# Substitutions in a nanobody against a bacterial nucleotidyltransferase domain protein

Target, a bacterial polymerase beta nucleotidyltransferase domain-containing protein: MIDLIADNKEKLTKLCEKYDIQSMYVFGSASTDQLYESSDVDILISFKEIPIERYTDNYFLLHEELERLFGRKVDLITERSLTNPYFIRSVEKTKQLLYAA

Starting nanobody (VHH): EVQLVESGGGLVQPGGSLTLSCAASGFTISNSISAWYRQAPGKKRELVAGIMSGGSTSYMDSVKGRFTISRDNAKNSVYLQMNSLRAEDTAVYYCATEYRSLSSGGYEKNRPLWGQGTLVTVSS

The predicted pose of the binder on its target:
Amino acid sequence: MIDLIADNKEKLTKLCEKYDIQSMYVFGSASTDQLYESSDVDILISFKEIPIERYTDNYFLLHEELERLFGRKVDLITERSLTNPYFIRSVEKTKQLLYAA
Amino acid sequence: EVQLVESGGGLVQPGGSLTLSCAASGFTISNSISAWYRQAPGKKRELVAGIMSGGSTSYMDSVKGRFTISRDNAKNSVYLQMNSLRAEDTAVYYCATEYRSLSSGGYEKNRPLWGQGTLVTVSS
Repeated sequence: MIDLIADNKEKLTKLCEKYDIQSMYVFGSASTDQLYESSDVDILISFKEIPIERYTDNYFLLHEELERLFGRKVDLITERSLTNPYFIRSVEKTKQLLYAA
Repeated sequence: EVQLVESGGGLVQPGGSLTLSCAASGFTISNSISAWYRQAPGKKRELVAGIMSGGSTSYMDSVKGRFTISRDNAKNSVYLQMNSLRAEDTAVYYCATEYRSLSSGGYEKNRPLWGQGTLVTVSS
């Protein structure tokens, strides 16, 4: 994971700027140097305050770009959708900051 | 197997109506973000309508008042009702939805899923 992020840092920053990202984290196995070649990448984001139609478009298009950038499947989770306390705990244990506006 | 299948496209005269359907299989679309996109020949794919997990909807300006997006959780489907169709509405229409699943231990998977598209042709 760290090598995957380091190799793509500049491109990732440009995507975050393009799609109105306030913050982006990686979490789970991808954040711990235990990333296997076929492992999905788990990404947690929050958007800047934007209209609902921008939000929808940014969500679907950013996901496509992230999969293209990382060359693997990406789980794209928004902070506003986090409601399961067990999942929240798991995310907090492993999350690492990738981008902050 | 997890997939989205669009249906309801076809040839229609200007001023006519069509209802597009997007049926989800292998997962449940309730509480998911869903959207309809379209792509006309030689044009970029564009967002037509979206529906948030809480039910709030949004529309591109050119379709406001003519198109309605809805979600039917009992049928596990998203719909686009298209009224007062115009030639510029001719495009392949794609359904997109958030695929959400929960594994044992509470770990969530969450990713967009796209359908194959259904062609709408508005022609006199």

The site includes a helical face of the target, from Ile52 to Glu64, and a strand carrying Asp75, Leu76 and Ile77. The nanobody's framework and CDR loops cover the helical face, while CDR3 also reaches the strand and target Asp40 and Phe87.

Residues are numbered sequentially along each chain, not by an antibody scheme, and all substitutions are in the binder. Every structure and binding effect here comes from computation rather than measurement.

## 1. Ser58 to His and Arg111 to Leu

Does this design bind more tightly or more loosely than the starting nanobody?

Prediction: More loosely. Leu111 rests against target Asp75 and Ile77 but gives up arginine's salt bridges to Asp40 and Asp75, while His58 touches target Glu53 as serine does. The lost polar contacts may matter, though either substitution could be responsible. The starting design stays.

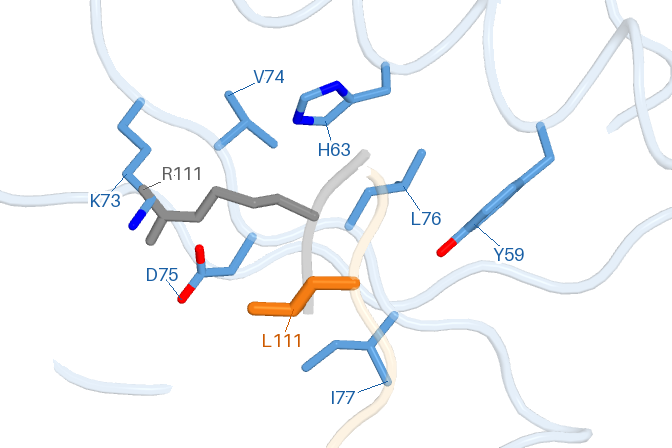
Arg111 (gray) to Leu (orange), with target residues including Lys73, Asp75 and Ile77 in blue. Dashes in these pictures mark polar contacts in a single prediction; some don't hold up in repeat predictions, and the text doesn't count them.

## 2. Ala96 to Trp and Thr97 to Phe

What is the binding outcome of this pair?

Prediction: A large reduction, with no reliable placement on the target. Ala96 originally sits against target Phe60 and Thr97 just grazes it, so there may be too little room for large rings.

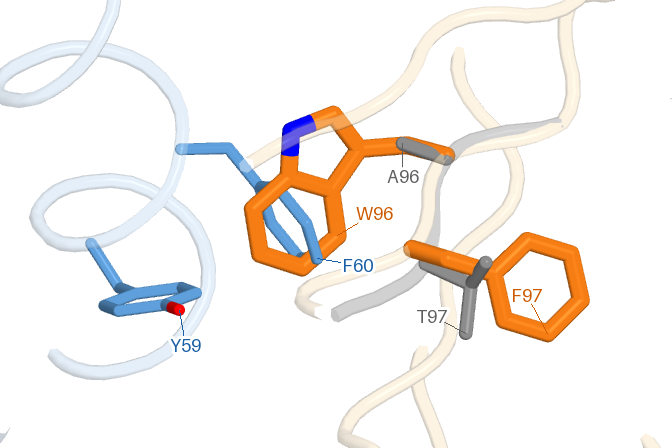
Ala96 to Trp and Thr97 to Phe, overlaid on the earlier pose beside target Tyr59 and Phe60.

## 3. Arg111 to Tyr

Is this design likely to gain or lose affinity?

Prediction: Likely to gain, making it the best design so far. Tyr111 keeps contact with target His63 and gives up the salt bridges, while the backbone of binder Gly106 gains a hydrogen bond to target Asn84. Removing a positive charge from beside target Lys73 plausibly helps.

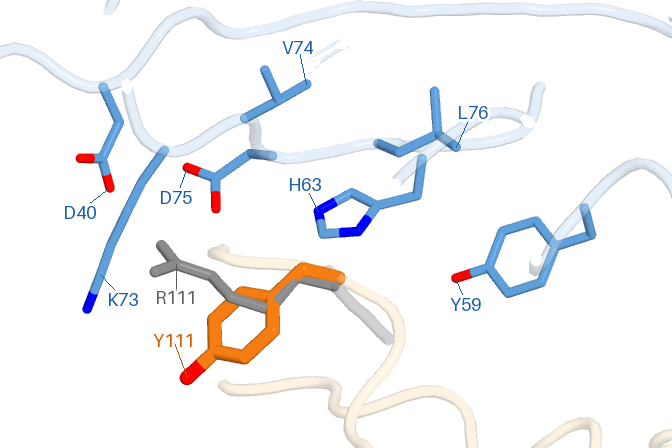
Arg111 to Tyr, with target Asp40, His63, Lys73 and Asp75.

## 4. Ile33 to Leu

Is binding tighter or looser than in the best design so far?

Prediction: Neither; it binds about as well, and Ile33 stays. Leucine adds target Thr56 and Tyr59 to isoleucine's contacts with Tyr55 and Phe60. Elsewhere, binder Asn110 gains a hydrogen bond to target Tyr59 and binder Gly106 loses its own. Broader contact brings no clear benefit here.

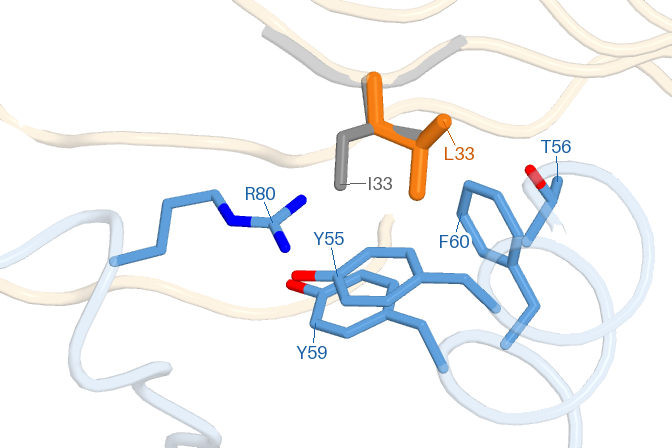
Ile33 to Leu, with target Tyr55, Thr56, Tyr59 and Phe60.

## 5. Thr97 to Ile and Arg100 to Asn

What do these substitutions do to binding?

Prediction: They reduce it sharply, and the bound arrangement becomes uncertain. Thr97 only brushes target Phe60, as Arg100 does target Ser81, so their contacts do not explain the loss.

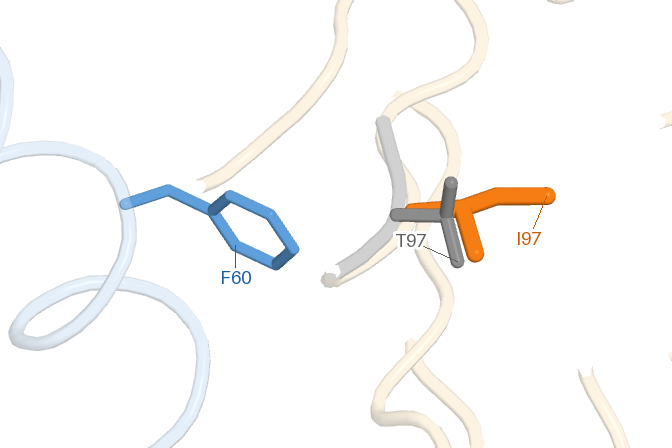
Thr97 to Ile, beside target Phe60.

## 6. Glu108 to Trp

Is affinity likely to rise or fall?

Prediction: Likely to fall a long way. Glu108 lies against target Phe87, but the tryptophan design has no dependable pose. An aromatic neighbour does not guarantee room for another ring, and the bulk may disturb CDR3.

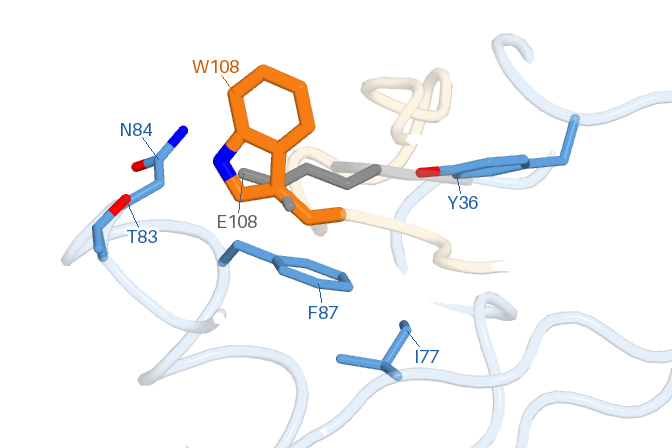
Glu108 to Trp, overlaid on the earlier pose near target Ile77, Asn84 and Phe87.

## 7. Glu108 to Tyr and Asn110 to Arg

Does this pair tighten or loosen binding?

Prediction: It loosens binding greatly, leaving no trustworthy model of the complex. Beforehand, Glu108 meets target Phe87, while Asn110 touches target Ile77 and pairs backbone to backbone with Leu76. Either larger side chain could upset that fit.

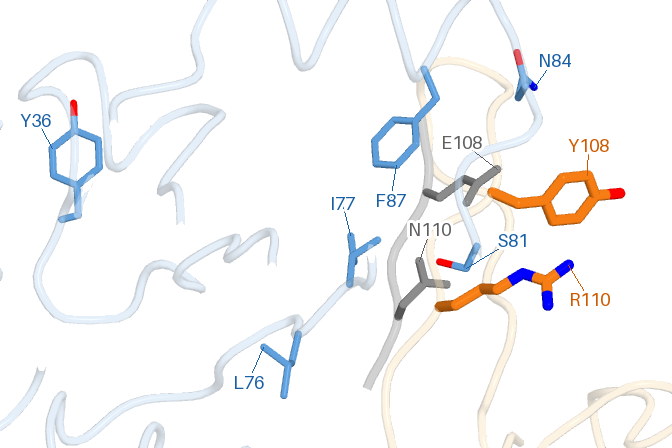
Glu108 to Tyr and Asn110 to Arg, with target Leu76, Ile77 and Phe87.

## 8. Ser58 to Met and Glu108 to Ser

What is the outcome for binding?

Prediction: A large reduction. Met58 still meets target Glu53, and Ser108 still meets target Phe87. However, binder Leu47 loses contact with target Glu53, and binder Tyr111 with target His63. These modest shifts hardly account for the size of the drop.

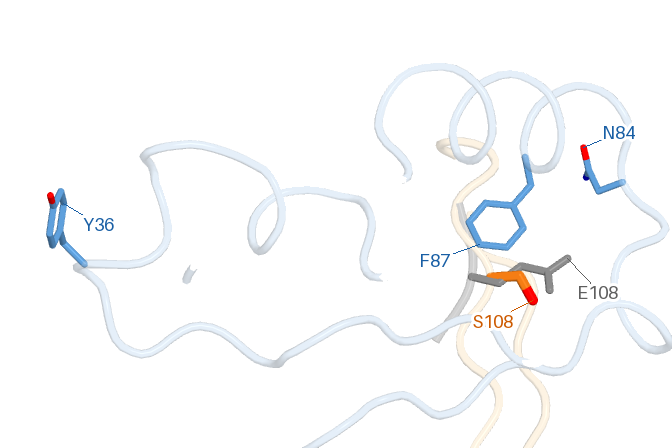
Glu108 to Ser, with target Tyr36, Asn84 and Phe87.

## 9. Ser53 to Asp and Tyr111 to Ser

Should this design gain or lose affinity?

Prediction: It probably loses affinity. Binder Ser53 has no steady contact, whereas Asp53 forms a salt bridge with target Arg80. Ser111 trades target His63 for contact with Asp75 and a hydrogen bond to the Leu76 backbone. Losing the ring, or binder Leu47's contacts with target Glu53 and Thr56, may outweigh these gains.

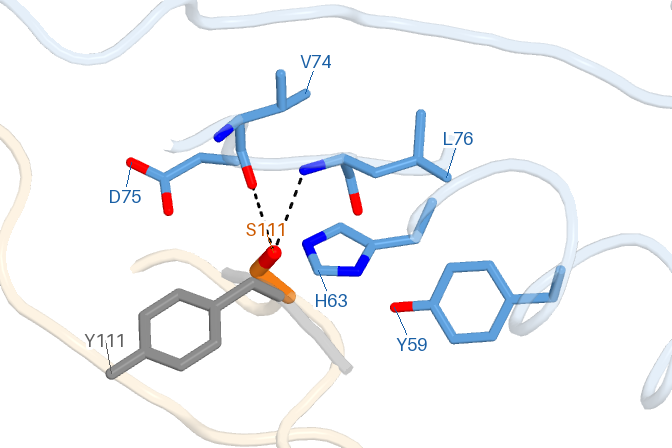
Tyr111 to Ser, with target His63, Asp75 and Leu76.

## 10. Asn110 to Thr and Pro112 to Ala

Does this design hold the target more tightly or more loosely?

Prediction: More tightly, and both substitutions join Tyr111 in the best design so far. Thr110 keeps the backbone pairing with target Leu76, leaves Ile77 and adds a backbone hydrogen bond to Asp75. Ala112 retains proline's contacts with target Phe60 and His63, but not Tyr59.

Nearby, binder Tyr99 now hydrogen-bonds to target Lys73, binder Tyr111 leaves target His63 and hydrogen-bonds to Asp40, and binder Lys109 gains a salt bridge to target Asp42. Binder Gly106 and Glu108 lose their contacts. CDR3 seems to settle differently along the strand, though neither substitution can be credited alone.

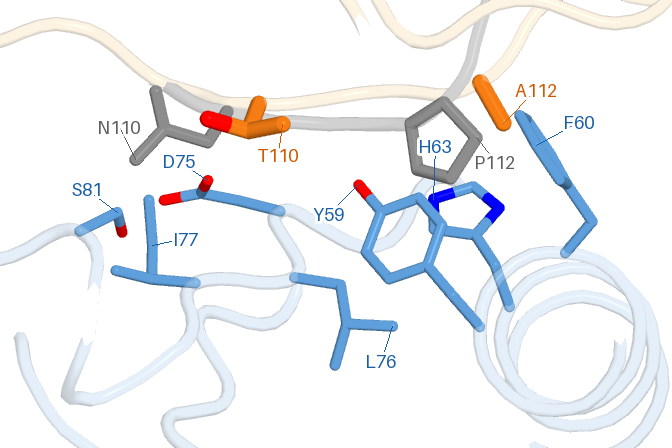
Asn110 to Thr and Pro112 to Ala, with target Phe60, His63, Asp75 and Leu76.

## 11. Ile33 to Thr and Tyr111 to Met

How does binding respond to this pair?

Prediction: With a large reduction, and no reliable pose. Threonine offers less nonpolar surface where Ile33 meets target Phe60. Methionine lacks the hydroxyl that Tyr111 offers target Asp40, and the ring it lays along Lys73, Val74 and Asp75. Either loss could matter.

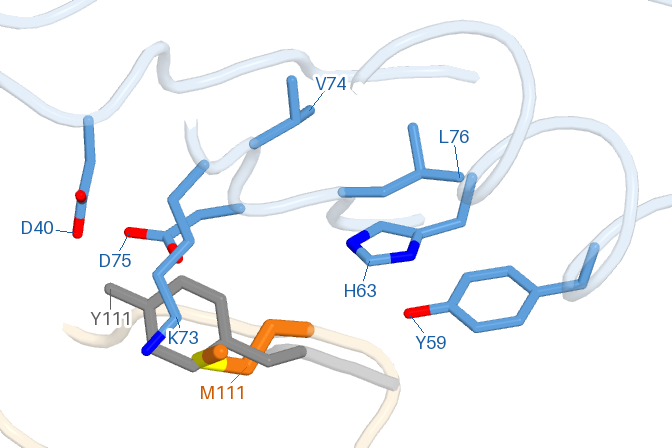
Tyr111 to Met, with target Asp40, Lys73, Val74 and Asp75.

## 12. Ser58 to His and Lys109 to Arg

Is a gain or a loss of affinity more likely?

Prediction: A loss. His58 extends beyond target Glu53 to touch Ile52 and hydrogen-bond to Thr56. Arg109 keeps lysine's salt bridge to target Asp42 but not to Asp40, and binder Tyr99 loses its bond to target Lys73. The thinner CDR3 network may cost more than histidine adds.

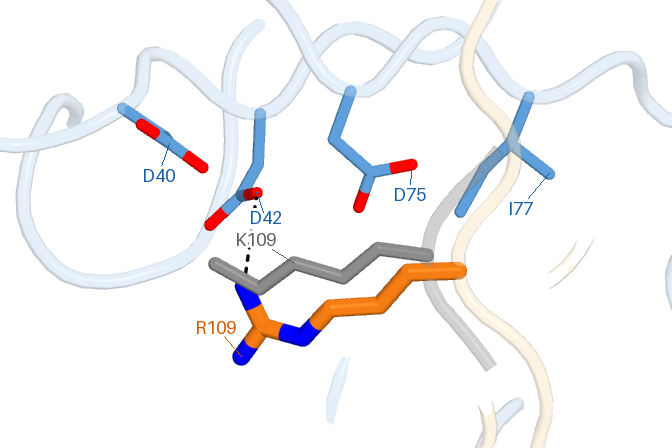
Lys109 to Arg, with target Asp40, Asp42 and Asp75.

## 13. Ile33 to Pro and Thr110 to Arg

Is the complex tighter or looser with these substitutions?

Prediction: Much looser. Arg110 preserves threonine's backbone bonds and adds contact with target Ile77, but Pro33 scarcely reaches target Phe60, against which isoleucine rests. Binder Glu98 and Tyr99 also lose their contacts. Poorer coverage of the helical face is one possible cause.

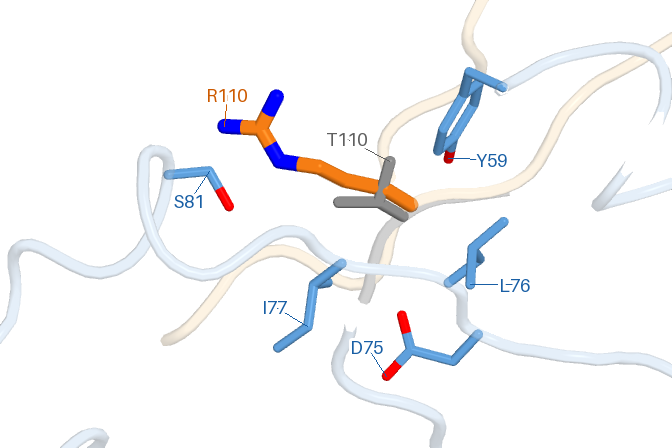
Thr110 to Arg, with target Asp75, Leu76 and Ile77.

## 14. Tyr111 to Lys

What is the binding outcome of lysine here?

Prediction: A large reduction. Lys111 forms salt bridges with target Asp40 and Asp75 but loses tyrosine's contacts with Lys73 and Val74. Binder Glu98 and Tyr99 lose their contacts too, and binder Thr110 its bond to target Asp75. Together with design 3, this suggests that a neutral ring suits the spot better than a positive charge, despite the nearby acids.

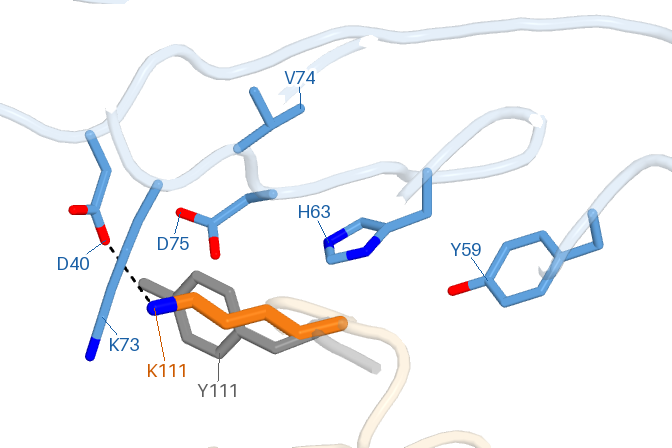
Tyr111 to Lys, with target Asp40, Lys73 and Asp75.

## 15. Glu98 to Pro and Ala112 to Arg

Is this design likely to gain or lose affinity?

Prediction: Likely to lose a great deal, and its placement is uncertain. Glu98 originally lies against target Tyr59, and Ala112 against target Phe60 and His63. Proline may distort the loop, or arginine may crowd the helix.

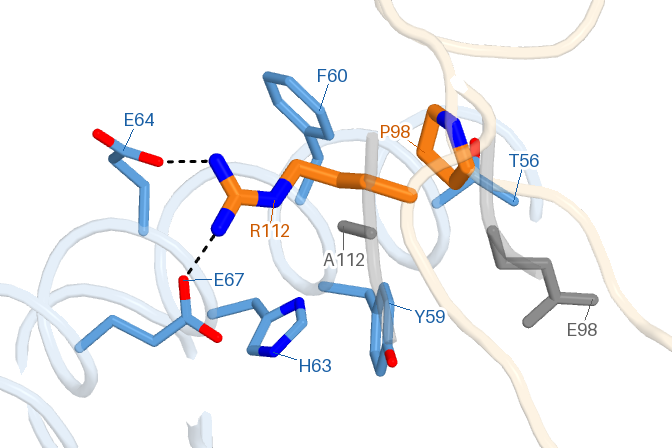
Glu98 to Pro and Ala112 to Arg, with target Tyr59, Phe60 and His63.

## 16. Glu98 to Tyr and Tyr107 to Trp

Does the nanobody now bind more tightly or more loosely?

Prediction: Far more loosely, with no convincing bound structure. Both substitutions enlarge residues already in contact, Glu98 with target Tyr59 and Tyr107 with target Phe87. Crowding at either position is plausible.

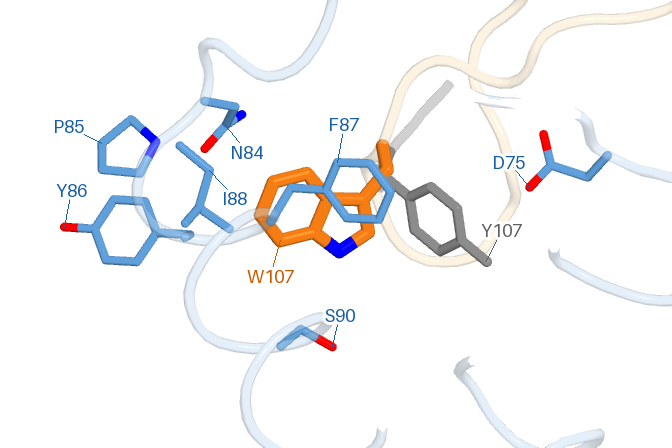
Tyr107 to Trp, overlaid on the earlier pose near target Tyr86, Phe87 and Ser90.

## 17. Tyr99 to Met

What does this substitution do to binding?

Prediction: It reduces binding. Tyr99 hydrogen-bonds to target Lys73, whereas methionine finds no lasting contact. Binder Lys109 also loses its salt bridge to target Asp40, suggesting that the tyrosine helps position the loop.

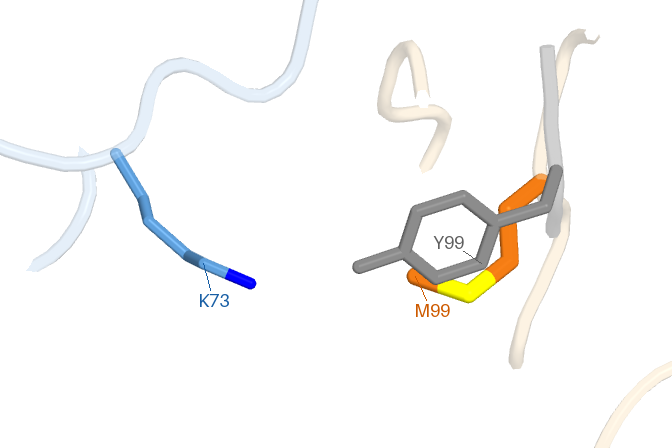
Tyr99 to Met, beside target Lys73.

## 18. Thr28 to Ser and Ile33 to Leu

Should affinity rise or fall with this pair?

Prediction: It probably rises, and both substitutions are kept. Position 28 has no steady target contact with either residue, while Leu33 reaches target Thr56 and Tyr59 as well as isoleucine's partner, Phe60. That packing may help, but leucine alone makes little difference in design 4, so Ser28 or the altered CDR3 may contribute.

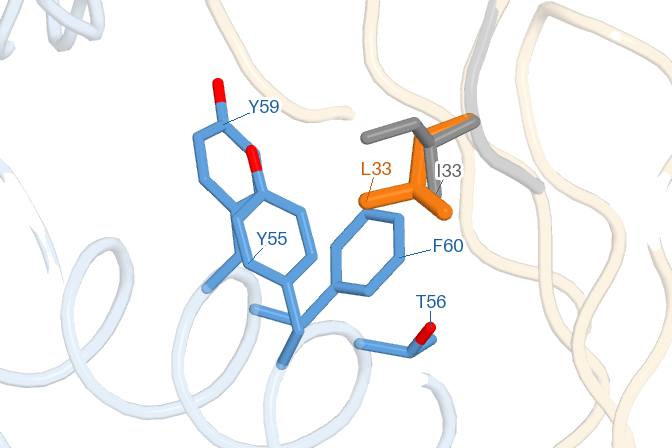
Ile33 to Leu, with target Thr56, Tyr59 and Phe60.

## 19. Ala96 to Ile and Thr110 to Asn

Is binding tighter or looser than in the best design so far?

Prediction: Looser. Ile96 still meets target Phe60, and Asn110 keeps the backbone bonds to target Asp75 and Leu76 while adding contact with Ile77. The contacts leave the decline unexplained.

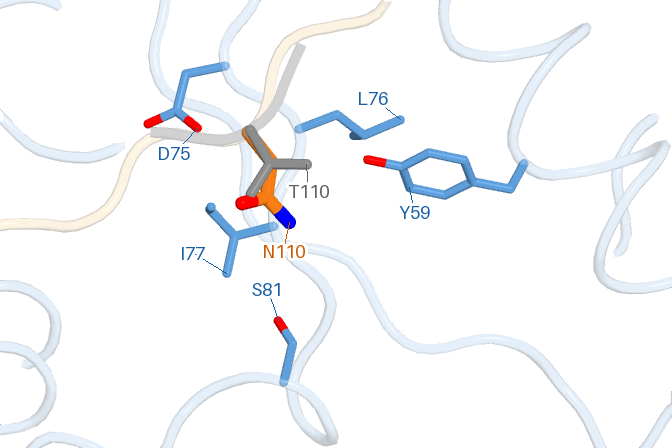
Thr110 to Asn, with target Asp75, Leu76 and Ile77.

## The final design and what the target favors

Design 18 is the best overall and is predicted to bind far better than the start. It carries Thr28 to Ser, Ile33 to Leu, Asn110 to Thr, Arg111 to Tyr and Pro112 to Ala.

Final sequence: EVQLVESGGGLVQPGGSLTLSCAASGFSISNSLSAWYRQAPGKKRELVAGIMSGGSTSYMDSVKGRFTISRDNAKNSVYLQMNSLRAEDTAVYYCATEYRSLSSGGYEKTYALWGQGTLVTVSS

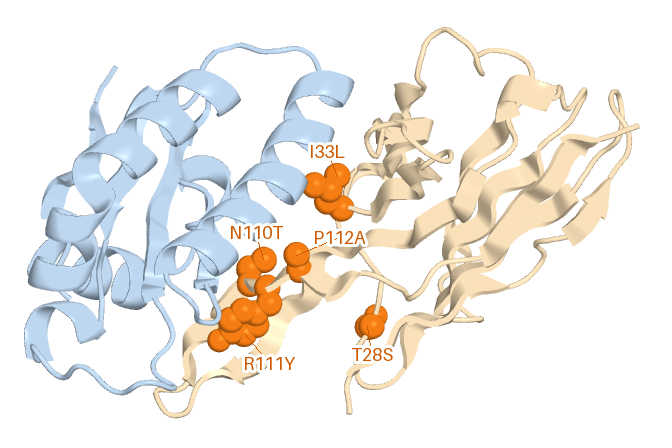
The whole final complex, with the target pale blue, the binder pale orange and the side chains that differ from the start as orange spheres.

On the helical face, the predictions favor a nonpolar enclosure for target Phe60: binder Leu33, small alanines at 35, 96 and 112, and the rings of Tyr37 and Trp114. Around it, binder Tyr37 hydrogen-bonds to target Asp57, binder Arg45 pairs with target Glu64, and binder Leu47 and Met52 add packing, although no design varies these residues.

Along the strand, they favor binder Thr110 with its backbone paired to target Leu76, Lys109 between target Asp40 and Asp42, and tyrosines at binder positions 99 and 111 that hydrogen-bond to target Lys73 and Asp40, respectively. The tyrosines have the clearest support, because single substitutions test each.

The predictions disfavor a positive charge at binder position 111 and tryptophan at 108. Larger residues at 58, 96, 97 and 107, arginine at 109, 110 or 112, and replacements for Glu98 also fare poorly, but only paired substitutions test them. Overall, they favor preserving the fit of CDR3 over adding bulk or salt bridges.